# Designing a Minibinder Against a DUF503 Domain-Containing Protein

The target is a DUF503 domain-containing protein from Aquificaceae, and the binder is an 84-residue minibinder.

Target sequence: MVVGVLMVELFMPENSSLKEKRYYMRSIKDRLRNQFNVSVAEIDHQDKWQRSSIAVVCAGSEYSYVQETLGKVRNFLDRNFPELIMSFKDKYLTPDM

Starting binder sequence: MSKKEKLKSQIVKLLEKIVKKMREEKDEEIPKKIFKGLMGLQEPFQKVSKDPSVENLKKLLKELKKLAKKFGIDVSDIEFEEEQ

A model of the two together, with the target as the first chain:
């Protein structure tokens, strides 16, 4: 069993309210959940209009499946929201299974 | 099935439940808290990765059960009982 986490730092300089940010973030999170077998959580900057930190979490029996899924997520975000992405960081929780 | 294999199977089953809870929850605070709980267990995960002893597997399973119970995840089908 592998749990993979893709950490995404987002910057949305044109937002002028938390309501605008929440609308953007709902759209991004819904698209991720609909297209990939992942869980998505906003983990920091909930009170910031222009920033968000999200964790995209994938669990699977094989490392290659998890890595491929998170890679597809990364490619999706780069293709559809390139102007919002500040950084990506991978982390894996891998019990020796 | 060996004791190690049973413990590993139960850890896998419980991780799947925890991640599924994160996916299904509509309250944005719950997935955030679960995620932070999982990251707080990074050391037990690393110990099992380096040394998958029965002791380290039991410790990880215990911590995962505690996390799951905190968020109302059903652990009744996780058969490992504490020793005493």
């Amino acid at each position: 069993m592998v749990v993979g986490v893709l950490m995404v730092e987002l910057f949305m300089p044109e937002n002028s309210s938390l309501k605008e940010k929440r609308y953007y973030m709902r759209s991004i999170k819904d698209r991720l959940r609909n297209q990939f077998n992942v869980s998505v959580a906003e983990i920091d900057h909930q009170d910031k209009w222009q920033r968000s930190s999200i964790a995209v979490v994938c669990a699977g029996s094989e490392y290659s499946y998890v890595q491929e899924t998170l890679g597809k997520v990364r490619n999706f975000l780069d293709r559809n929201f390139p102007e919002l992405i500040m950084s990506f960081k991978d982390k894996y929780l891998t019990p020796d299974m | 099935m060996s004791k190690k294999e049973k413990l590993k199977s139960q850890i896998v089953k419980l991780l799947e439940k925890i991640v599924k809870k994160m996916r299904e929850e509509k309250d944005e605070e719950i997935p955030k808290k679960i995620f932070k709980g999982l990251m707080g267990l990074q050391e037990p995960f690393q110990k099992v990765s380096k040394d998958p002893s029965v002791e380290n597997l039991k410790k990880l399973l215990k911590e995962l059960k505690k996390l799951a119970k905190k968020f109302g995840i059903d652990v009744s089908d996780i058969e490992f009982e504490e020793e005493q």

Every structure and every effect on binding described here was computed, by scoring interfaces that a model generated; nothing was measured in the lab.

## 1. Arg23→Trp

The first variant changed Arg23, on the binder's first helix, to tryptophan. Arg23→Trp was predicted to be detrimental to binding. The swap traded a long, flexible, positively charged side chain for a bulky, flat, mostly greasy one. The model could not settle on a placement for the binder with either residue, so there were no dependable contacts to explain the drop. The starting design remained the one to beat, with Arg23 in place.

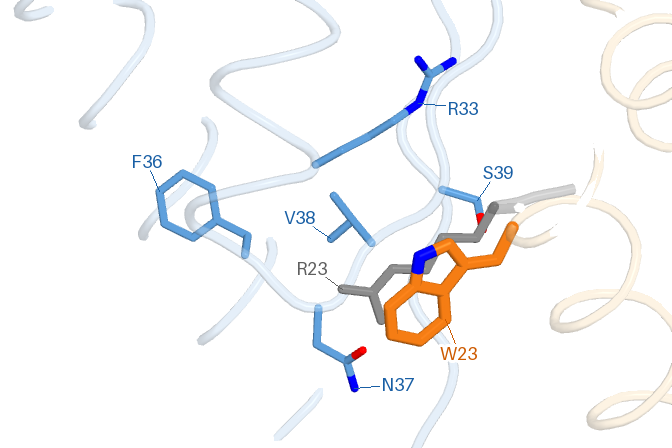
Close-up of Arg23→Trp, with the old side chain in gray, the new one in orange and the target's Arg33, Phe36, Asn37, Val38 and Ser39 in blue. Throughout, dashed lines are the polar contacts of just the one model drawn; the text counts only contacts that most of the models share.

## 2. Met39→Val

Next came Met39, on the binder's second helix, swapped for valine. The binder with Met39→Val was predicted to underperform the best design so far. Both side chains are greasy, but valine is shorter and branches close to the helix, so it reaches less far. That lost reach may have mattered, though the binder's position on the target was still too uncertain to show it. Met39 stayed.

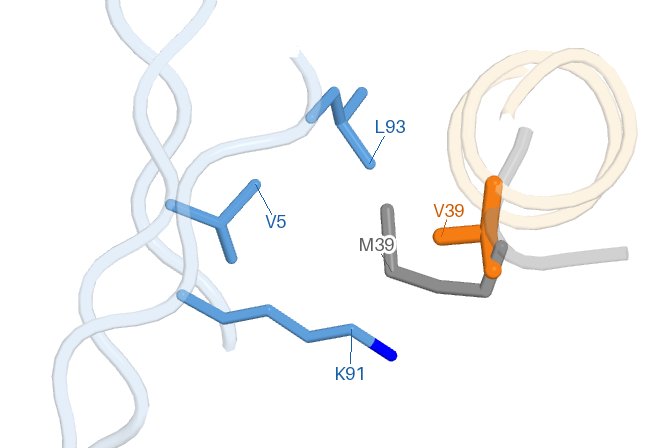
Close-up of Met39→Val, with the target's Val5, Lys91 and Leu93 drawn.

## 3. Glu28→Tyr/Ser49→Tyr

This variant put tyrosines at two places on the second helix: Glu28, near its start, and Ser49, near its end. Swapped into the best design so far, the pair was predicted to leave binding to the target about the same. Glu28→Tyr removed a negative charge and added an aromatic ring, while Ser49→Tyr made a small polar residue much larger. Without a trustworthy pose before or after, it was impossible to say whether either tyrosine met the target, or whether one swap offset the other. Neither was carried forward.

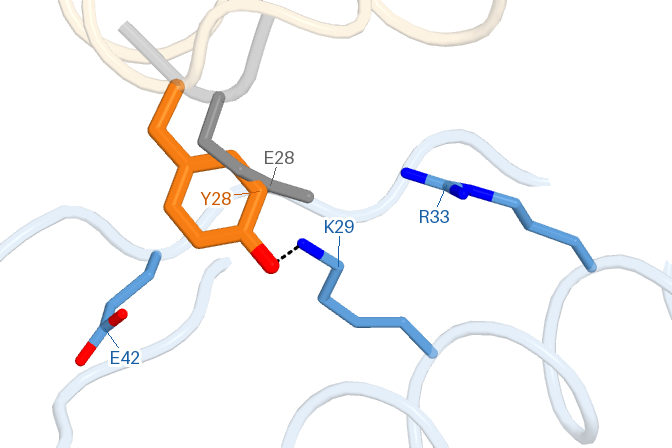
Close-up of Glu28→Tyr, with the target's Lys29, Arg33 and Glu42 drawn.

## 4. Lys32→Tyr

Lys32, also on the second helix, was then changed to tyrosine. Against the target, Lys32→Tyr was predicted to make for a binder about as good as before. The swap gave up a positive charge for an aromatic ring that still carries a polar hydroxyl. The modelled binding position remained unreliable, so the contacts could not say why the exchange came out even. Lys32 was kept.

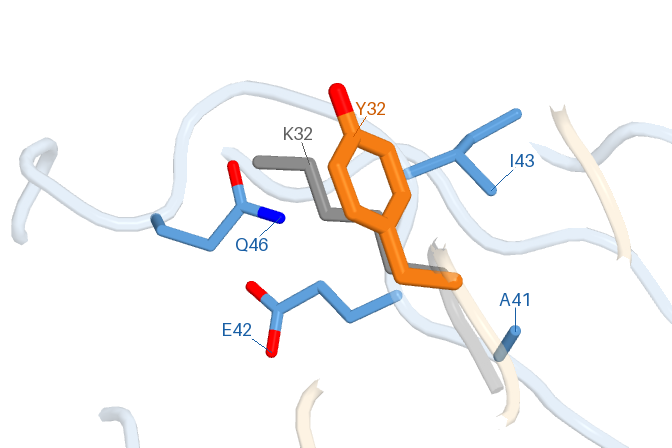
Close-up of Lys32→Tyr, with the target's Ala41, Glu42, Ile43 and Gln46 drawn.

## 5. Val19→Ile/Lys32→Phe/Phe35→Leu/Leu38→Glu

Four swaps went in together: Val19→Ile on the first helix, and Lys32→Phe, Phe35→Leu and Leu38→Glu on the second. The combination was predicted to be detrimental to binding. Three of the changes kept or added greasy character, while Leu38→Glu put a negative charge where a greasy side chain had been. That charge is a reasonable suspect, but four simultaneous changes and an unsettled pose leave the blame unassigned. All four were dropped.

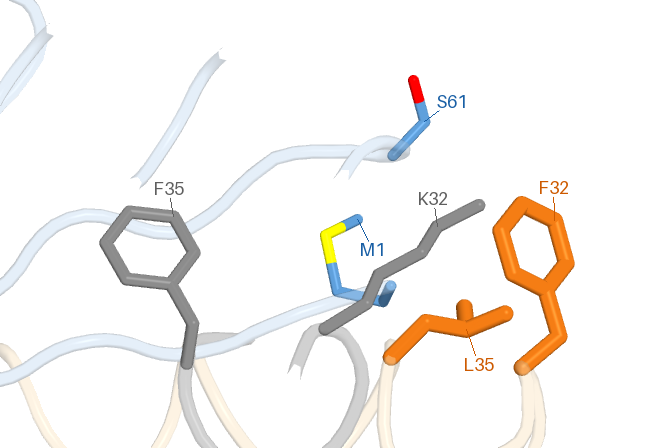
Close-up of Lys32→Phe and Phe35→Leu, the old binder laid onto the new pose, with the target's Met1 and Ser61 drawn.

## 6. Lys36→Leu

Lys36, midway along the second helix, was swapped for leucine. The binder with Lys36→Leu was predicted to outbind the best design so far. The modelled complex now settled into a confident arrangement, although Leu36 itself held no lasting contact with the target. Replacing a charged side chain with a greasy one may have made this face of the helix better suited to lying against a protein surface, but the contacts did not show that directly. Leu36 was carried forward.

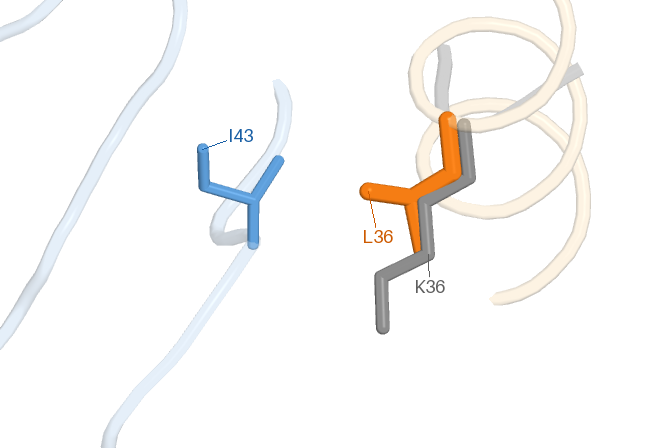
Close-up of Lys36→Leu, with the target's Ile43 drawn.

## 7. Gln42→Tyr

With a usable pose in hand, the old contacts at position 42 could be read. Gln42, on the second helix, had hydrogen-bonded to the target's Lys91 and rested against it. Swapped into the best design so far, Gln42→Tyr was predicted to boost binding to the target. Tyr42 gave up the hydrogen bond but lay against both Lys91 and Leu93. An aromatic ring can cover a greasy leucine and the carbon chain of a lysine at once, which probably outweighed the lost bond. Elsewhere, the binder's Pro52 let go of the target's Met97. Tyr42 joined the design.

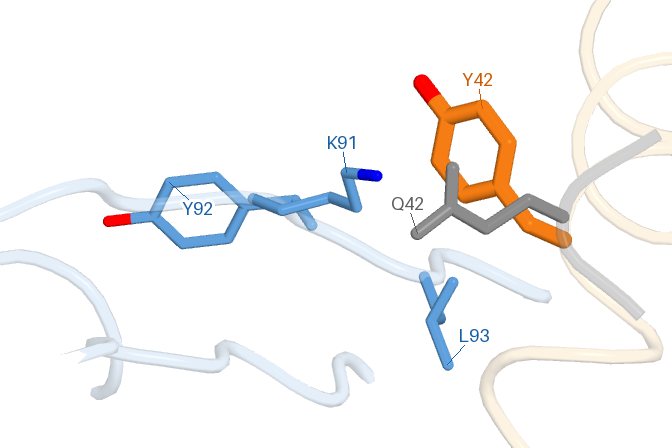
Close-up of Gln42→Tyr, with the target's Lys91, Tyr92 and Leu93 drawn.

## 8. Phe45→Trp

One helical turn further along, Phe45 sat against the target's Leu93, and this variant made it tryptophan. Against the target, Phe45→Trp was predicted to make for a worse binder. Yet the larger side chain gained neighbors, touching Thr94 and Pro95 as well as Leu93. The contacts alone therefore don't explain the decline; the extra bulk may have carried a cost in fit that they do not reveal. Phe45 stayed.

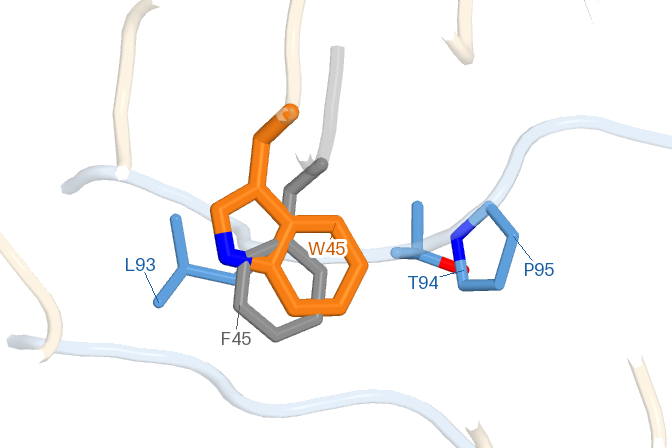
Close-up of Phe45→Trp, with the target's Leu93, Thr94 and Pro95 drawn.

## 9. Pro52→Val

Pro52 sits in the loop after the second helix, and it was changed to valine. Pro52→Val was predicted to be more or less inconsequential for binding. Neither residue kept a lasting hold on the target, so a small change in shape there had little to act on. Pro52 was retained.

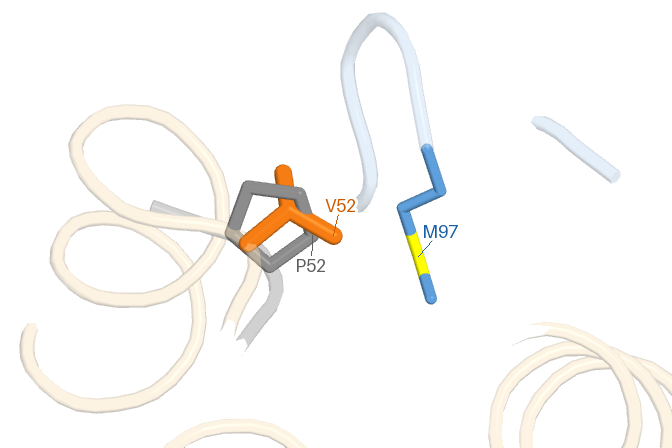
Close-up of Pro52→Val, with the target's Met97 drawn.

## 10. Lys8→Phe

Back on the first helix, Lys8 had been lying against the target's Met97, near the end of the target chain. Here it became phenylalanine. The binder with Lys8→Phe was predicted to underperform the best design so far, and the model lost its confident placement. Phenylalanine is greasy enough to meet a methionine, so the loss of lysine's positive charge, close to the target's Asp96, is the likelier problem. Lys8 remained.

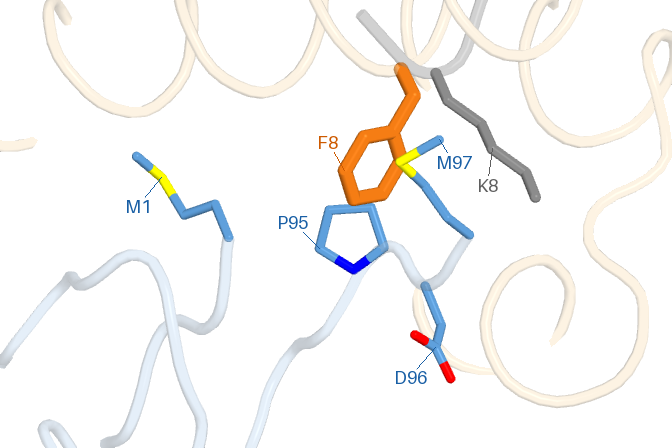
Close-up of Lys8→Phe, with the target's Met1, Pro95, Asp96 and Met97 drawn.

## 11. Tyr42→Arg/Phe45→Gln

This variant replaced both aromatic residues on the second helix, Tyr42 with arginine and Phe45 with glutamine. Swapped into the best design so far, the pair was predicted to impair binding to the target severely. Before, Tyr42 had covered Lys91 and Leu93, and Phe45 had shared Leu93. Afterward, no reliable pose remained. Two polar side chains are poor company for a leucine, and Arg42 would also have brought a positive charge toward the positively charged Lys91. Which swap did more harm can't be separated. Both aromatics were restored.

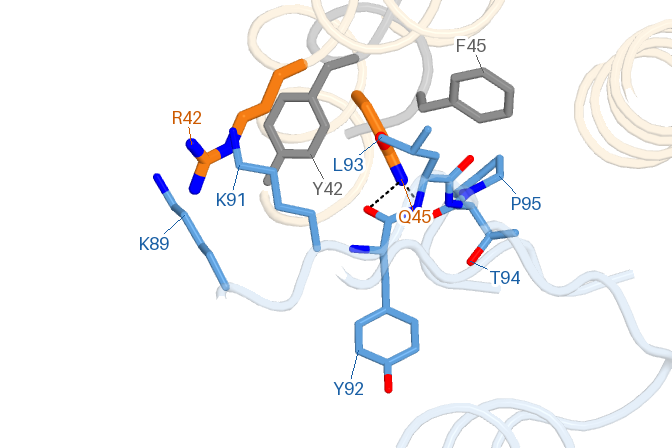
Close-up of Tyr42→Arg and Phe45→Gln, with the target's Lys89, Lys91, Tyr92, Leu93, Thr94 and Pro95 drawn.

## 12. Phe35→Ile

Phe35, in the middle of the second helix, touched four of the target's greasy strand residues: Val5, Ile43, Ala55 and Val57. It was swapped for isoleucine. Against the target, Phe35→Ile was predicted to make for a far better binder. Surprisingly, Ile35 itself kept only Val57. The gains came around it: the binder's Leu36 now lay against Ile43, Ile11 met Pro95, and the side chain of Arg23 exchanged a hydrogen bond with Asn37 for one to the backbone of Ala59. A smaller side chain at the center may have let the neighboring residues settle closer. Ile35 was carried forward.

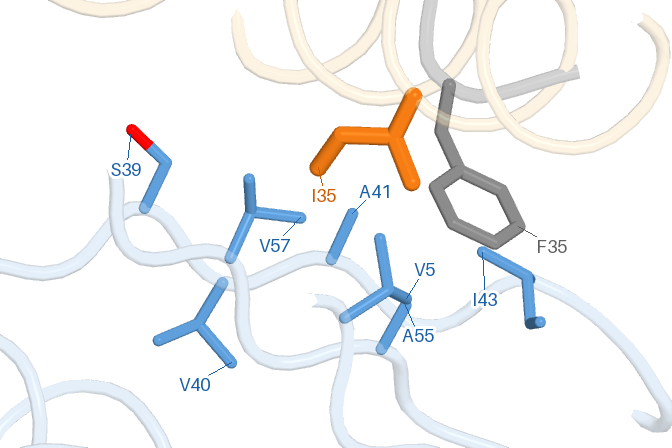
Close-up of Phe35→Ile, with the target's Val5, Ser39, Val40, Ala41, Ile43, Ala55 and Val57 drawn.

## 13. Leu15→Asn/Glu16→Met/Ile35→Met/Leu38→Arg

Four swaps again: Leu15→Asn and Glu16→Met on the first helix, Ile35→Met and Leu38→Arg on the second. Together they were predicted to be strongly detrimental to binding. Leu15 had been nestled against the target's Met1 and Val3, Glu16 against Met1 and Ile35 against Val57, while Leu38 only grazed Leu93. With the new residues, the confident pose disappeared. Putting polar Asn15 and charged Arg38 among greasy neighbors plausibly hurt, but no single change can be blamed. The earlier residues all returned.

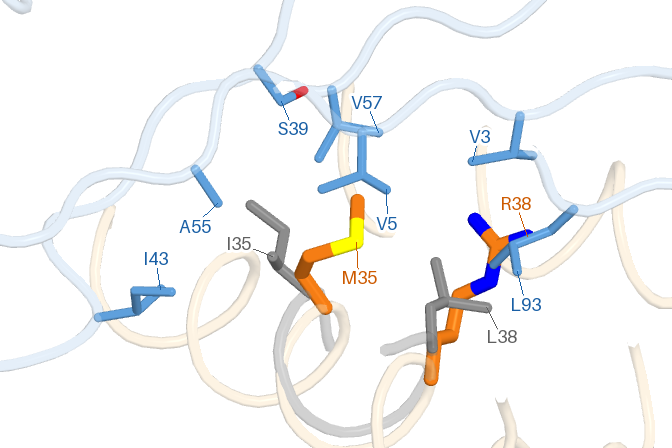
Close-up of Ile35→Met and Leu38→Arg, the variant laid onto the earlier design's pose, with the target's Val3, Val5, Ser39, Ile43, Ala55, Val57 and Leu93 drawn.

## 14. Met22→Ile/Ser49→Arg

This variant changed Met22, on the first helix, to isoleucine and Ser49, near the end of the second, to arginine. The binder with both swaps was predicted to outbind the best design so far. Ile22 was left with only a light touch on Ser39, where Met22 had also covered Val57. Ser49 had hydrogen-bonded to the backbone of Met97 and rested on that residue; Arg49 kept only the resting contact.

Improvements appeared elsewhere. The binder's Val19 reached Val3, Ile35 added Ala55, and the side chain of Glu28 hydrogen-bonded to the backbone of Glu42, although Arg23 lost its bond to the backbone of Ala59. A slight shift of the whole binder might account for this, and the credit can't be divided. Both swaps stayed.

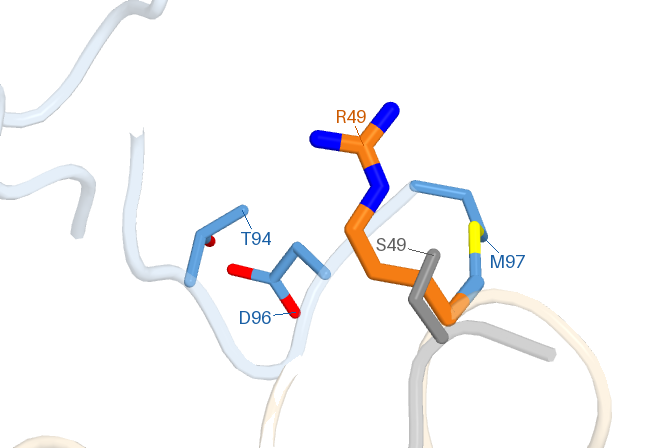
Close-up of Ser49→Arg, with the target's Thr94, Asp96 and Met97 drawn.

## 15. Glu16→Ala/Val19→Ala/Pro31→Lys/Met39→Leu

The next four swaps were Glu16→Ala and Val19→Ala on the first helix, with Pro31→Lys and Met39→Leu on the second. Swapped into the best design so far, the set was predicted to boost binding to the target. The two alanines touched less than their predecessors: Ala16 only brushed Met1, and Ala19 only brushed Val3 and Ala59. Lys31 lay against Ala41 but sat near Arg33, a like charge. Leu39 kept everything Met39 had held: Val5, Met7 and Lys91.

The binder's Val12 gained Pro95, while Glu28 lost its hydrogen bond to the backbone of Glu42 and Ile35 lost Ala55. This mixed ledger doesn't clearly explain the gain; trimming the first helix may have let it sit better. All four swaps were carried forward together.

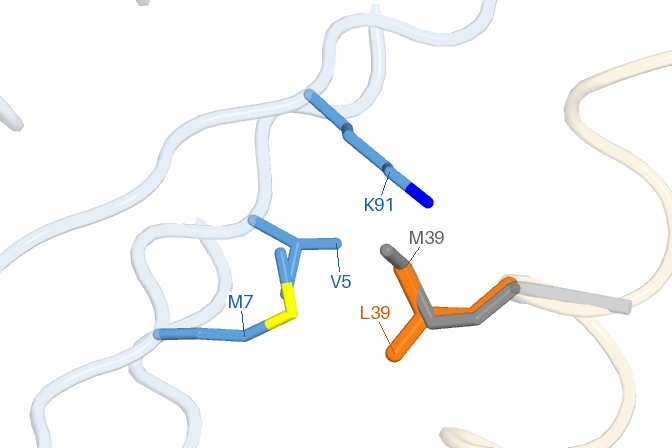
Close-up of Met39→Leu, with the target's Val5, Met7 and Lys91 drawn.

## 16. Lys8→Arg/Leu15→Met/Leu39→Glu/Phe45→Tyr

This variant combined Lys8→Arg and Leu15→Met on the first helix with Leu39→Glu and Phe45→Tyr on the second. Against the target, the set was predicted to make for a far worse binder. Arg8 lost the salt bridge Lys8 had formed with Asp96, bonding to the backbone of Pro95 instead. Met15 and Tyr45 each kept their old contacts and added one, Leu93 and Pro95 respectively.

Glu39 formed a salt bridge with Lys91 but abandoned Val5 and Met7. A negative charge beside that greasy pair is the most natural suspect, though the other swaps came with it. Val12 also lost Pro95, and Glu28 lost a salt bridge with Lys29. None of the four was kept.

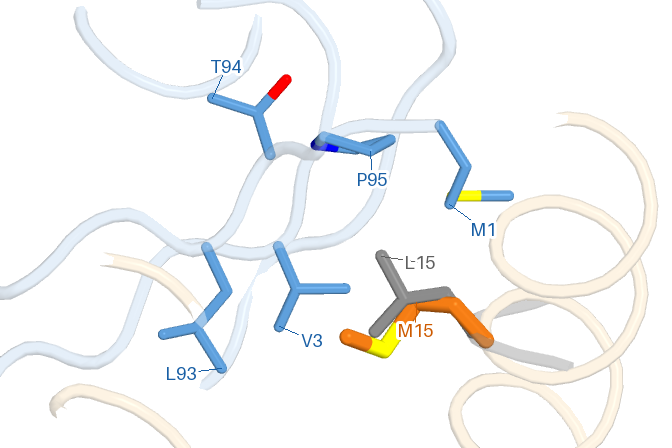
Close-up of Leu15→Met, with the target's Met1, Val3, Leu93, Thr94 and Pro95 drawn.

## 17. Lys6→Arg/Arg23→Lys

Two like-for-like swaps on the first helix followed, Lys6→Arg and Arg23→Lys. The pair was predicted to be nearly inconsequential for binding. Position 6 had no lasting contact with either residue. Arg23 had just grazed Ser39, whereas Lys23 hydrogen-bonded to Asn37. Both swaps preserved the positive charge, which fits the small effect. The design went on without them.

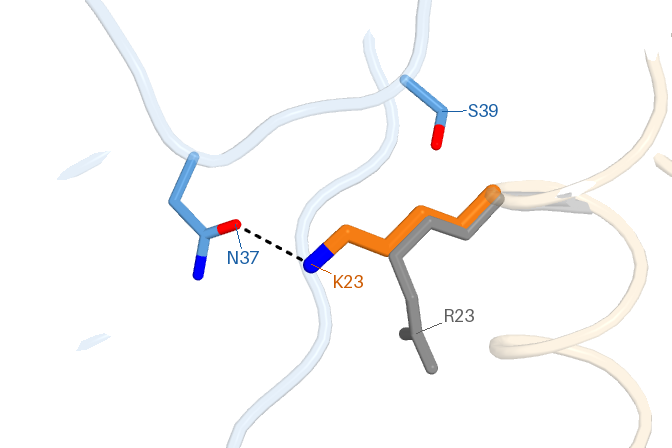
Close-up of Arg23→Lys, with the target's Asn37 and Ser39 drawn.

## 18. Ser2→Thr

Ser2, in the loose stretch before the first helix, became threonine. The binder with Ser2→Thr was predicted to roughly match the best design so far. The change adds one methyl group at a spot that made no steady contact with the target before or after, so little was likely to change. Ser2 was kept.

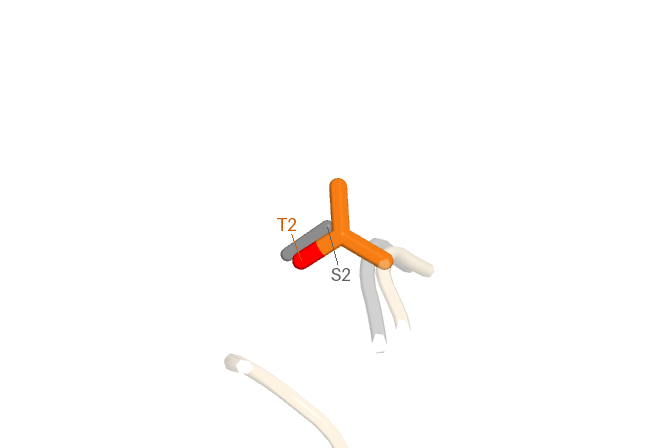
Close-up of Ser2→Thr, where no target residue is close enough to be drawn.

## 19. Arg23→Lys/Leu57→Phe

Arg23→Lys returned, this time with Leu57→Phe on the third helix. Swapped into the best design so far, the two were predicted to leave binding to the target about the same. Lys23 again hydrogen-bonded to Asn37, and Phe57 just reached Pro95, which Leu57 had not. Lys8 also came to rest on Pro95 and Asp96, and Ala16 on Met1. These additions looked favorable, yet the prediction barely moved, and the contacts don't say why. Neither swap was adopted.

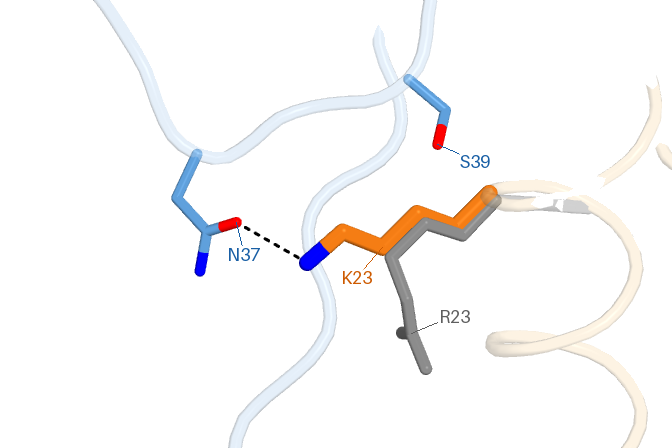
Close-up of Arg23→Lys, with the target's Asn37 and Ser39 drawn.

## The overall best

The strongest prediction belonged to the design that emerged from Glu16→Ala/Val19→Ala/Pro31→Lys/Met39→Leu. It also carried Met22→Ile, Phe35→Ile, Lys36→Leu, Gln42→Tyr and Ser49→Arg, and was predicted to bind far better than the starting design.

Final binder sequence: MSKKEKLKSQIVKLLAKIAKKIREEKDEEIKKKIILGLLGLYEPFQKVRKDPSVENLKKLLKELKKLAKKFGIDVSDIEFEEEQ

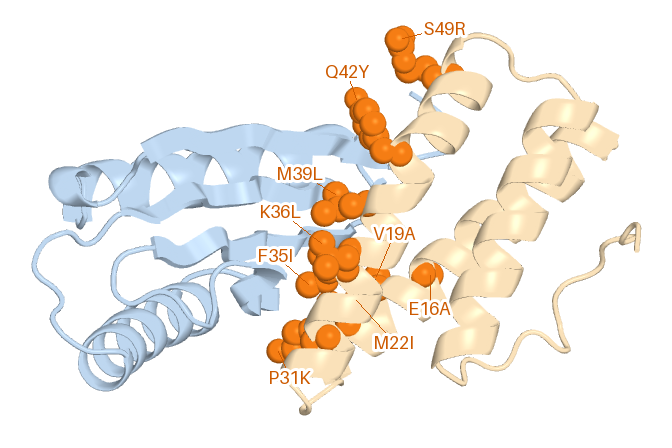
The whole final complex, with the target in pale blue, the binder in pale orange and the side chains that differ from the start as orange spheres.

## What this target wants from a binder

The predictions favor a second helix with a continuous greasy face. Ile35 meets the target's Val57, Leu36 meets Ile43, and Leu39 covers Val5, Met7 and Lys91. Position 35 did best with a medium-sized, branched side chain, and position 36 with leucine rather than lysine. Position 39 seems to want a longer greasy residue: valine was predicted to be worse, and glutamate appeared in a much weaker group.

Further along, aromatic residues suit the edge formed by Lys91, Leu93 and Thr94. Tyrosine is favored at 42 and phenylalanine at 45, where tryptophan was predicted to be too much of a good thing. Replacing both aromatics with polar residues looked very costly, although the pair was never split. Leu38 also rests on Leu93, and the groups that gave it a charge did poorly.

On the first helix, Ile11, Val12 and Leu15 provide a smaller greasy patch against Met1, Val3 and Pro95. Charge belongs at the rim: Lys8 pairs with Asp96, and Glu28 pairs with Lys29 and Arg33. Phenylalanine at 8 was predicted to hurt, whereas the case for Glu28 rests on its contacts, since its swap to tyrosine was tested only in a pair and without a reliable pose. Arg49 rests on Met97, but its benefit was never separated from that of Ile22.

The things to avoid are charges buried among the greasy strand residues, oversized rings where a smaller side chain already fits, and tryptophan at 23, where lysine seemed tolerable. Lys31 is best treated with caution: it sits near the like-charged Arg33 and arrived in a successful group, so its own contribution is unknown.